# An antibody Fv against a lactoylglutathione lyase family enzyme

The target is a catechol 2,3-dioxygenase-like lactoylglutathione lyase family enzyme from Chitinibacteraceae, or possibly one domain of it: MTWTFDHVSLNASGQQEIARFFGDVLGWQPGYRPDFGFDGQWLYNGEQAAVHLLARPGTTPHVTFAHLAFRTDEAAEAVIERVRDSGYRWQAGRHPDKPAAQIFVELPGGVVLELEAPLTTPTGSPNEPTK

The starting Fv is: VH: QVQLVQSGAEVKKPGASVKVSCKASGYTFTDYYMHWVRQAPGQGLEWMGTIYYYDGKTNYAQKFQGRVSMTRDTSTSTVYMELSSLRYEDTAVYYCARREYLRGVLPTPAASFLMEYWGQGTLVTVSS VL: QSVLTQPASVSGSPGQSITISCTGTSSDIGKYGYVSWYQQHPGKAPKLMIYEEFFQGSGVSSRFSGSKSGNTASLTISGLQAEDEADYYCFSLLSKKSGVFGGGTKLTVL

The site combines strand residues, including His67, Trp90 to Arg94 and Phe104, with a helix bearing Ile80 and a loop running from Asp35 to Phe38. Initially, CDR-H3 reaches from that loop to Arg89, while CDR-L2 lies against Ala92 to Arg94. All structures and binding effects described here are inferred by computation, not observed.

Binder residues are marked VH or VL and numbered sequentially along each chain; unmarked residues belong to the target. Each step modifies the incumbent, the best design so far.

## The heavy-chain loops and the Ile80 patch

Should VH Y101W be made, recognition of the target is predicted to continue essentially unaltered. The tyrosine only grazes Gln91, whereas the tryptophan packs against it and forms a backbone hydrogen bond with Arg89. These additions bring no clear benefit, and the starting design remains the incumbent.

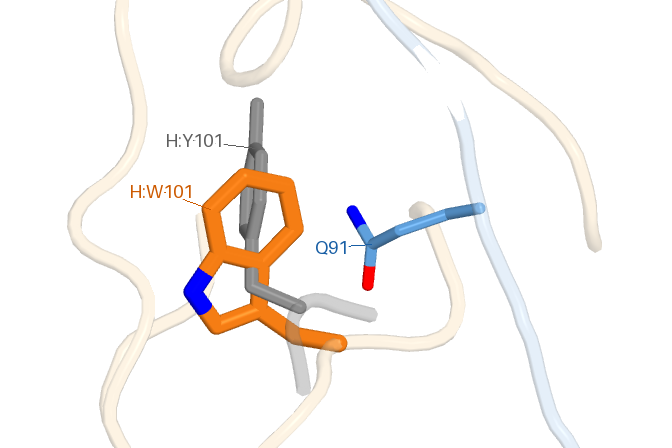
VH Y101W beside Gln91, with the old side chain gray, the new one orange and target residues blue. The close-ups each come from a single predicted structure, whose polar contacts are dashed; a bond that most other predictions lack is treated as absent in the text.

The next step examines VH T108S + VL F55W, and the predicted result is a loss relative to the incumbent. Serine, lacking the threonine methyl, loosens the contact with Phe36. VL Phe55 lies against Ile80, Ala92, Gly93, Arg94 and Ala101; tryptophan keeps Ile80 and Ala101 but trades the strand segment for Leu119 and Pro126. The larger ring may fit less well, although either replacement could be responsible. Neither is kept.

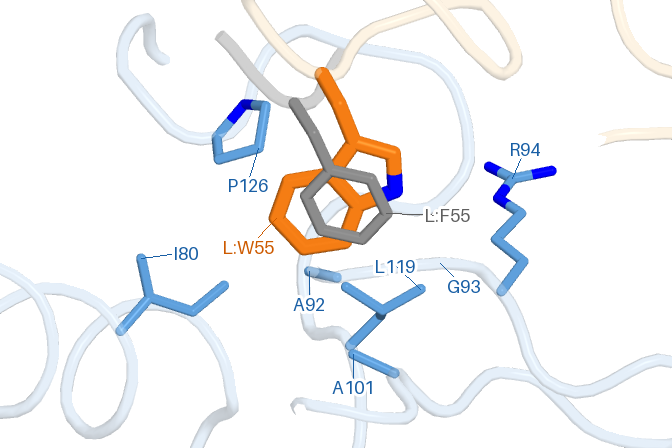
VL F55W with Ile80, Ala92 to Arg94, Ala101, Leu119 and Pro126.

Here VH Y27I keeps predicted binding steady. The CDR-H1 tyrosine makes only glancing contact with Arg89 and Glu106, and isoleucine makes none that persists. Little seems to depend on this ring, and the incumbent stands.

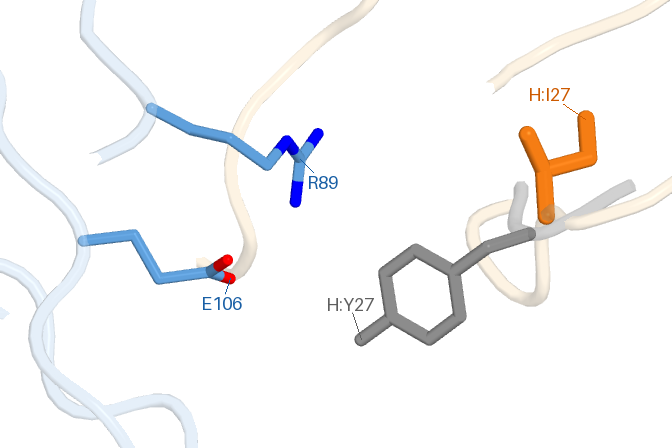
VH Y27I near Arg89 and Glu106.

Following VH Y101G, the target is expected to be bound better than by the incumbent. Glycine gives up the faint Gln91 contact and makes a backbone hydrogen bond with Arg89. VH Arg99 gains a hydrogen bond to the Ala92 backbone, while VH Leu102 loses its bond to Gln91 and its packing on Val105 and Glu106. Tryptophan also bonded to Arg89, so that bond alone does not explain the gain; a subtle adjustment of the loop may contribute. This variant becomes the incumbent.

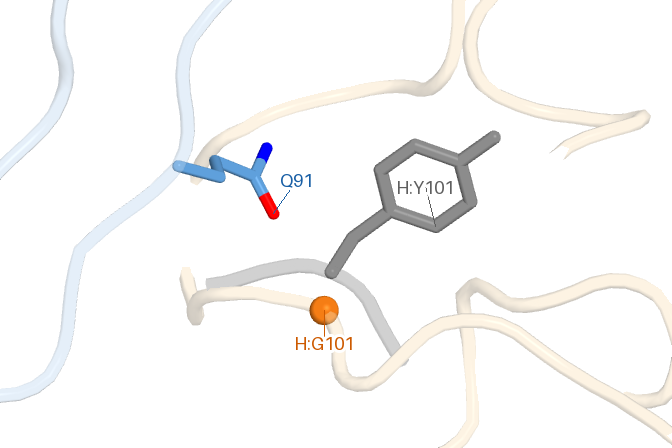
VH Y101G next to Gln91.

Should VH T108K + VL F55S be introduced, predicted recognition deteriorates sharply. The model finds no reliable binding arrangement, so the new contacts cannot be described. Lysine places a long, charged chain where threonine meets Phe36, and serine removes the ring that covers the Ile80 patch. Both plausibly sacrifice nonpolar packing, and the pair is discarded.

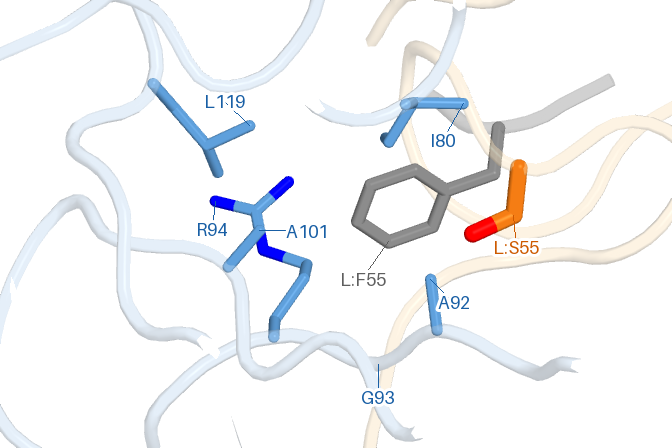
VL F55S, with the variant laid onto the earlier design's pose, near Ile80, Ala92 to Arg94, Ala101 and Leu119.

## The CDR-H3 tip and the Arg94 strand

For VH L106P + VL E53D, the computed result is a gain in binding over the incumbent. Leucine packs on Phe38 and Leu54; in a shifted pose, proline retains these and adds His67 and Phe104. VH Pro107 and VH Thr108 also settle against Phe38, although VH Arg99 and VH Leu102 withdraw from Gln91. The shorter aspartate preserves the salt bridge to Arg94. Proline may stiffen the loop in a shape suited to these aromatic residues, but its effect is not isolated. Both replacements are carried forward.

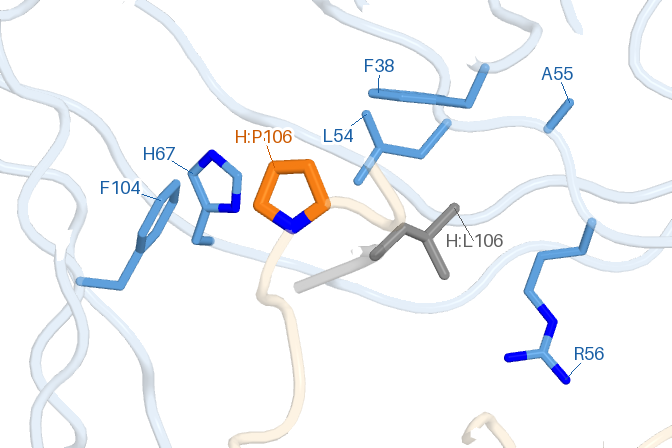
VH L106P with Phe38, Leu54, His67 and Phe104.

Here VH P106Y lowers predicted binding. Tyrosine keeps Phe38 and reaches Arg56 but abandons Leu54, His67 and Phe104. The pose moves, and VH Pro107 leaves Phe38. A large ring apparently cannot sit where the compact one does, so proline stays.

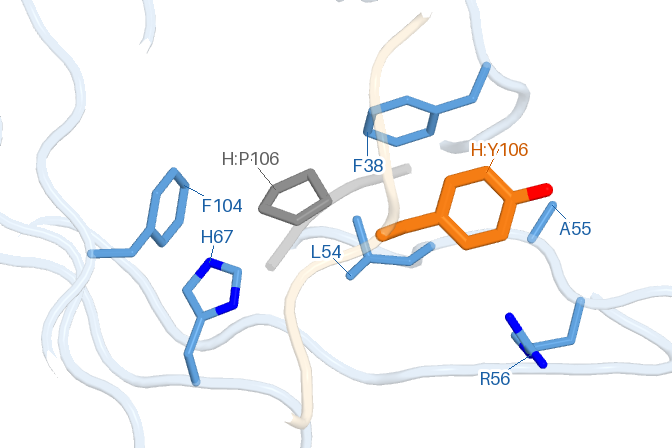
VH P106Y with Phe38, Leu54, Arg56, His67 and Phe104.

Following VL E52P, the target is expected to be bound far worse than by the incumbent. Glutamate packs on Gly93 and Arg94 and hydrogen-bonds to the Arg94 backbone, whereas proline merely brushes Ser125. The Fv shifts, and even VH Pro106 loses His67 and Phe104. The glutamate, which is retained, thus seems to help position the whole binder.

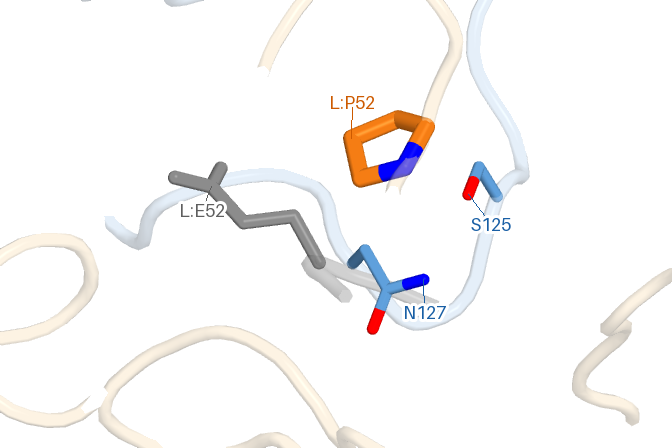
VL E52P, with the old binder laid onto the new pose, near Ser125 and Asn127.

Should VL Y51W + F54S be made, recognition is predicted to deteriorate severely. The framework tyrosine packs on Gln91 and Ala92 and hydrogen-bonds to the Ala92 backbone; tryptophan keeps only the Ala92 packing. Serine forms a hydrogen bond with Arg94 but gives up the phenylalanine's packing on Arg94 and Leu119. Again the pose shifts and VH Pro106 leaves His67 and Phe104. The blame cannot be divided, and the incumbent is unchanged.

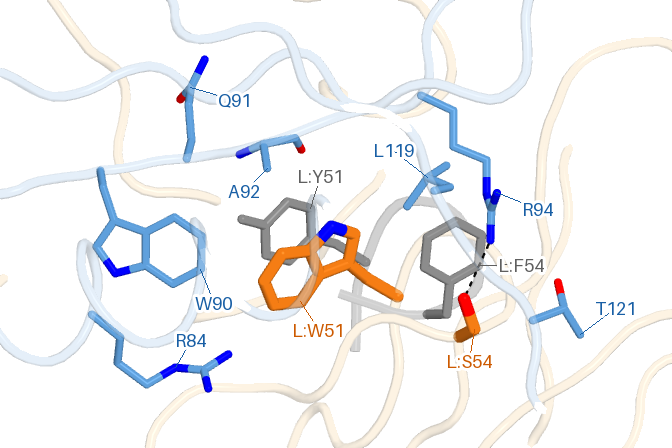
VL Y51W + F54S with Gln91, Ala92, Arg94 and Leu119.

## The charged rim

When VH Y27W is examined, the predicted result is approximate parity with the incumbent. Tyrosine by now rests on Arg89, while tryptophan finds no lasting partner. As with isoleucine, losing the contact costs little, which suggests a peripheral position. Tyrosine remains.

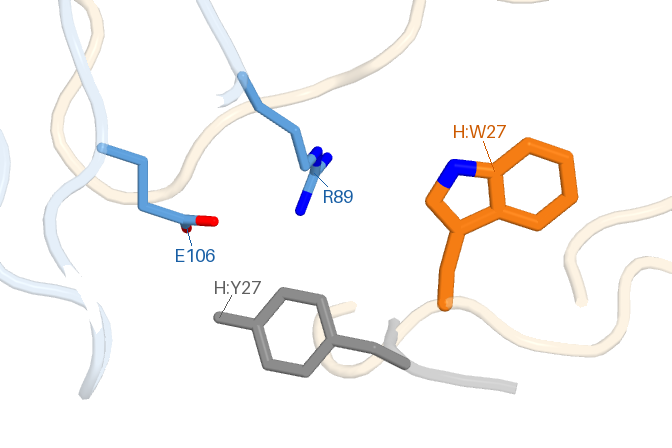
VH Y27W near Arg89 and Glu106.

Here VH A110S + S112N + VL F54L + Q56R raises predicted binding. Neither heavy-chain position touches the target consistently, before or after. Leucine preserves the packing on Arg94 and Leu119, so an aromatic ring appears unnecessary there. Where glutamine only skims Arg84, arginine forms a salt bridge with Glu81, albeit close to the like charge of Arg84. VL Lys31 and VL Tyr32 also engage Asp35, by a salt bridge and a hydrogen bond respectively. The added polar contacts may account for the gain, but no replacement can be credited alone. All four enter the incumbent.

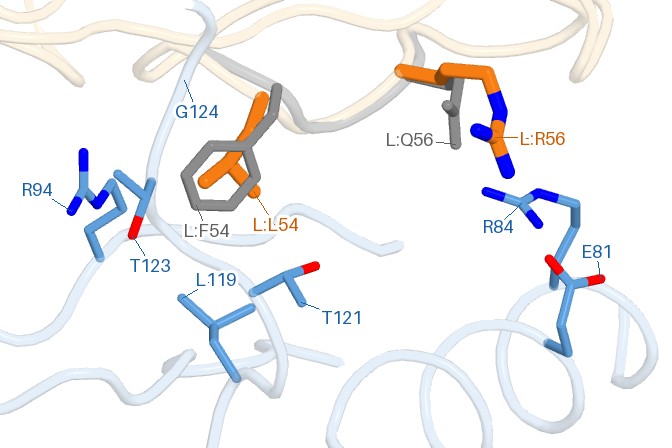
VL F54L + Q56R with Glu81, Arg84, Arg94 and Leu119.

## CDR-H3 and the VL strand contacts

Following VH P106I + VL Y51E, the target is expected to be bound worse than by the incumbent. Isoleucine, like the original leucine, meets Phe38 and Leu54 but misses His67 and Phe104, and VH Pro107 and VH Thr108 come away from Phe38. Glutamate scarcely reaches Ala92, losing the tyrosine's packing and hydrogen bond. Either loss could matter, and the pair is rejected.

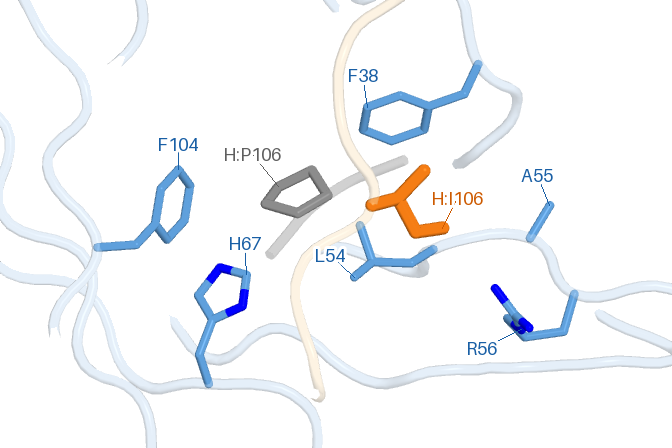
VH P106I with Phe38, Leu54, His67 and Phe104.

Should VH G104W + P106Y be adopted, predicted recognition falls steeply. Tryptophan packs on Ala66 and Val112, but the glycine's backbone hydrogen bond with His67 disappears. Tyrosine meets Gln102 and Phe104 while leaving Phe38 and His67, and the pose shifts. The added bulk probably displaces the loop, although tyrosine is already unfavorable alone. The incumbent is kept.

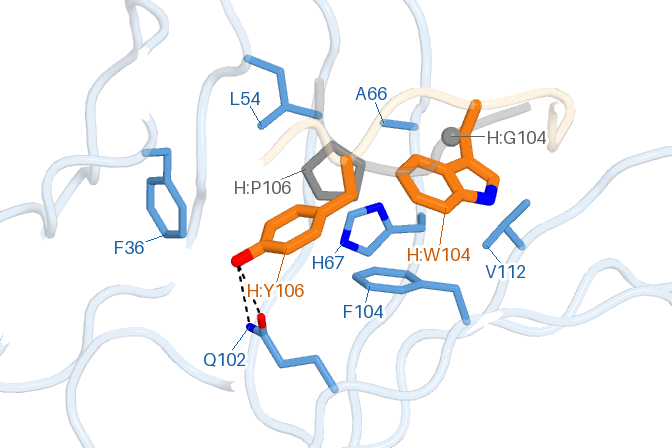
VH G104W + P106Y with Ala66, His67, Gln102, Phe104 and Val112.

For VH G101W, computed binding is about level with that of the incumbent. Both residues only graze Arg89, and some contacts elsewhere lapse, including VH Leu114 on Gln91. Tryptophan has now roughly matched both tyrosine and glycine in different backgrounds, so no simple size rule describes this position. Glycine is retained.

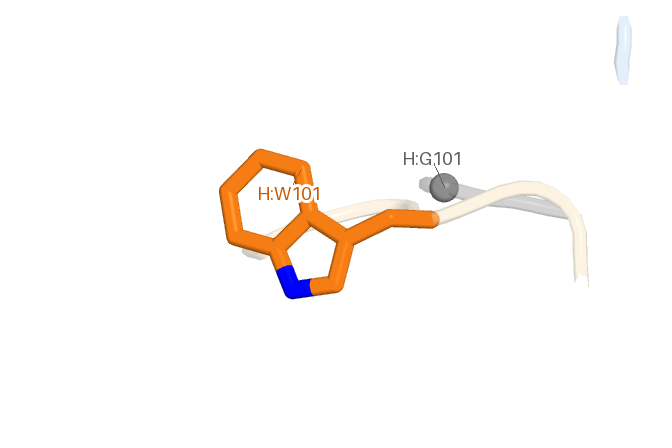
VH G101W, with no target residue close enough to be drawn.

Here VH P109L weakens predicted binding. Proline packs against Gly37, whereas leucine only skirts Phe36 and Gly37. VL Lys31 and VL Tyr32 also lose their hold on Asp35. Proline, which stays, may fix a loop shape that lets both chains approach this segment.

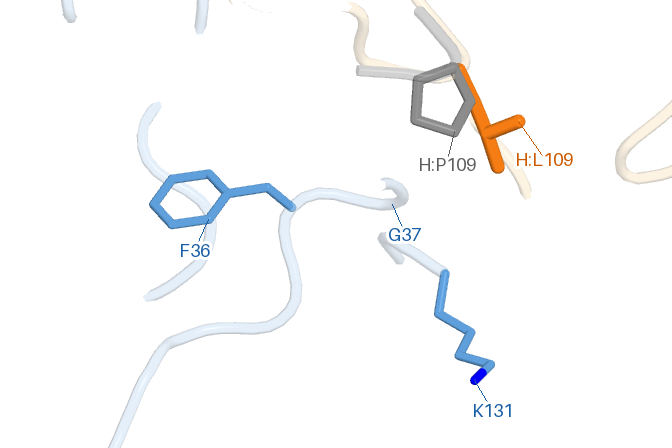
VH P109L with Phe36, Gly37 and Lys131.

Following VH G104M + P107E + VL Y51I + E52T, the target is expected to be bound much worse than by the incumbent. Methionine touches Val112 but forfeits the His67 hydrogen bond. Glutamate extends the proline's Phe38 contact to Phe36 and Leu54 and hydrogen-bonds to His52. In VL, isoleucine hardly meets Trp90 and Ala92, and threonine keeps only Gly93, so the bonds to the Ala92 and Arg94 backbone vanish. The pose shifts, and the new contacts apparently fail to compensate. None of these replacements is kept.

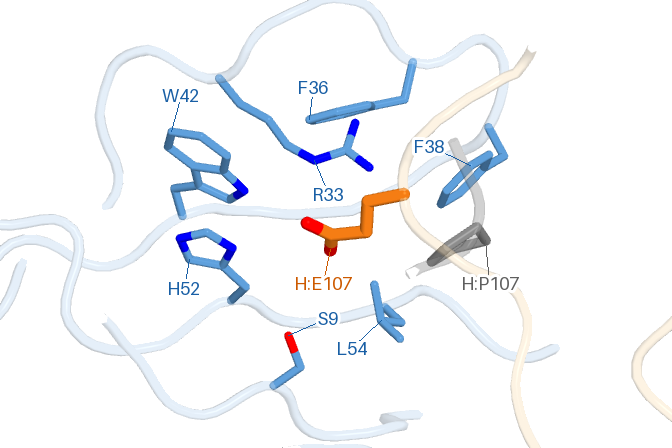
VH P107E, with the old binder laid onto the new pose, near Phe36, Phe38, His52 and Leu54.

## What the target asks of a binder

The best design combines VH Y101G + L106P + A110S + S112N with VL E53D + F54L + Q56R. Its modelled interface is confident, and it is predicted to bind far better than the starting Fv.

Its sequence is: VH: QVQLVQSGAEVKKPGASVKVSCKASGYTFTDYYMHWVRQAPGQGLEWMGTIYYYDGKTNYAQKFQGRVSMTRDTSTSTVYMELSSLRYEDTAVYYCARREGLRGVPPTPSANFLMEYWGQGTLVTVSS VL: QSVLTQPASVSGSPGQSITISCTGTSSDIGKYGYVSWYQQHPGKAPKLMIYEDLFRGSGVSSRFSGSKSGNTASLTISGLQAEDEADYYCFSLLSKKSGVFGGGTKLTVL

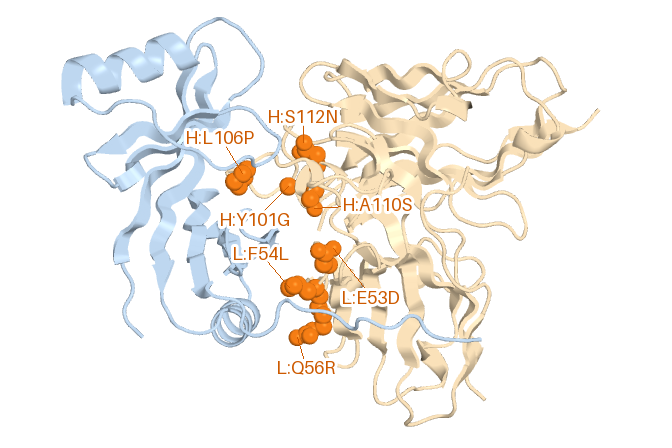
The final complex, with the target pale blue, the binder pale orange and side chains that differ from the start as orange spheres.

The predictions favor a compact CDR-H3 tip, with VH Gly104 bonding to His67, VH Pro106 against Phe38, His67 and Phe104, and VH Pro109 on Gly37. VH Pro107 and VH Thr108 complete the packing on Phe38.

Along the Arg94 strand, they favor VL Tyr51 and VL Glu52 as partners for the target backbone, an acid at VL 53, a nonpolar side chain at VL 54 and phenylalanine at VL 55. VL Arg56 opposite Glu81 accompanies a predicted gain. Except for VL Glu52, these light-chain preferences rest on combined replacements or retained contacts.

VH 27 and VH 101 are comparatively tolerant, and tryptophan at either offers no predicted advantage. The changes to avoid are those that crowd the CDR-H3 tip, strip nonpolar cover from the Ile80 patch, or exchange hydrogen bonds to the strand backbone for new packing elsewhere.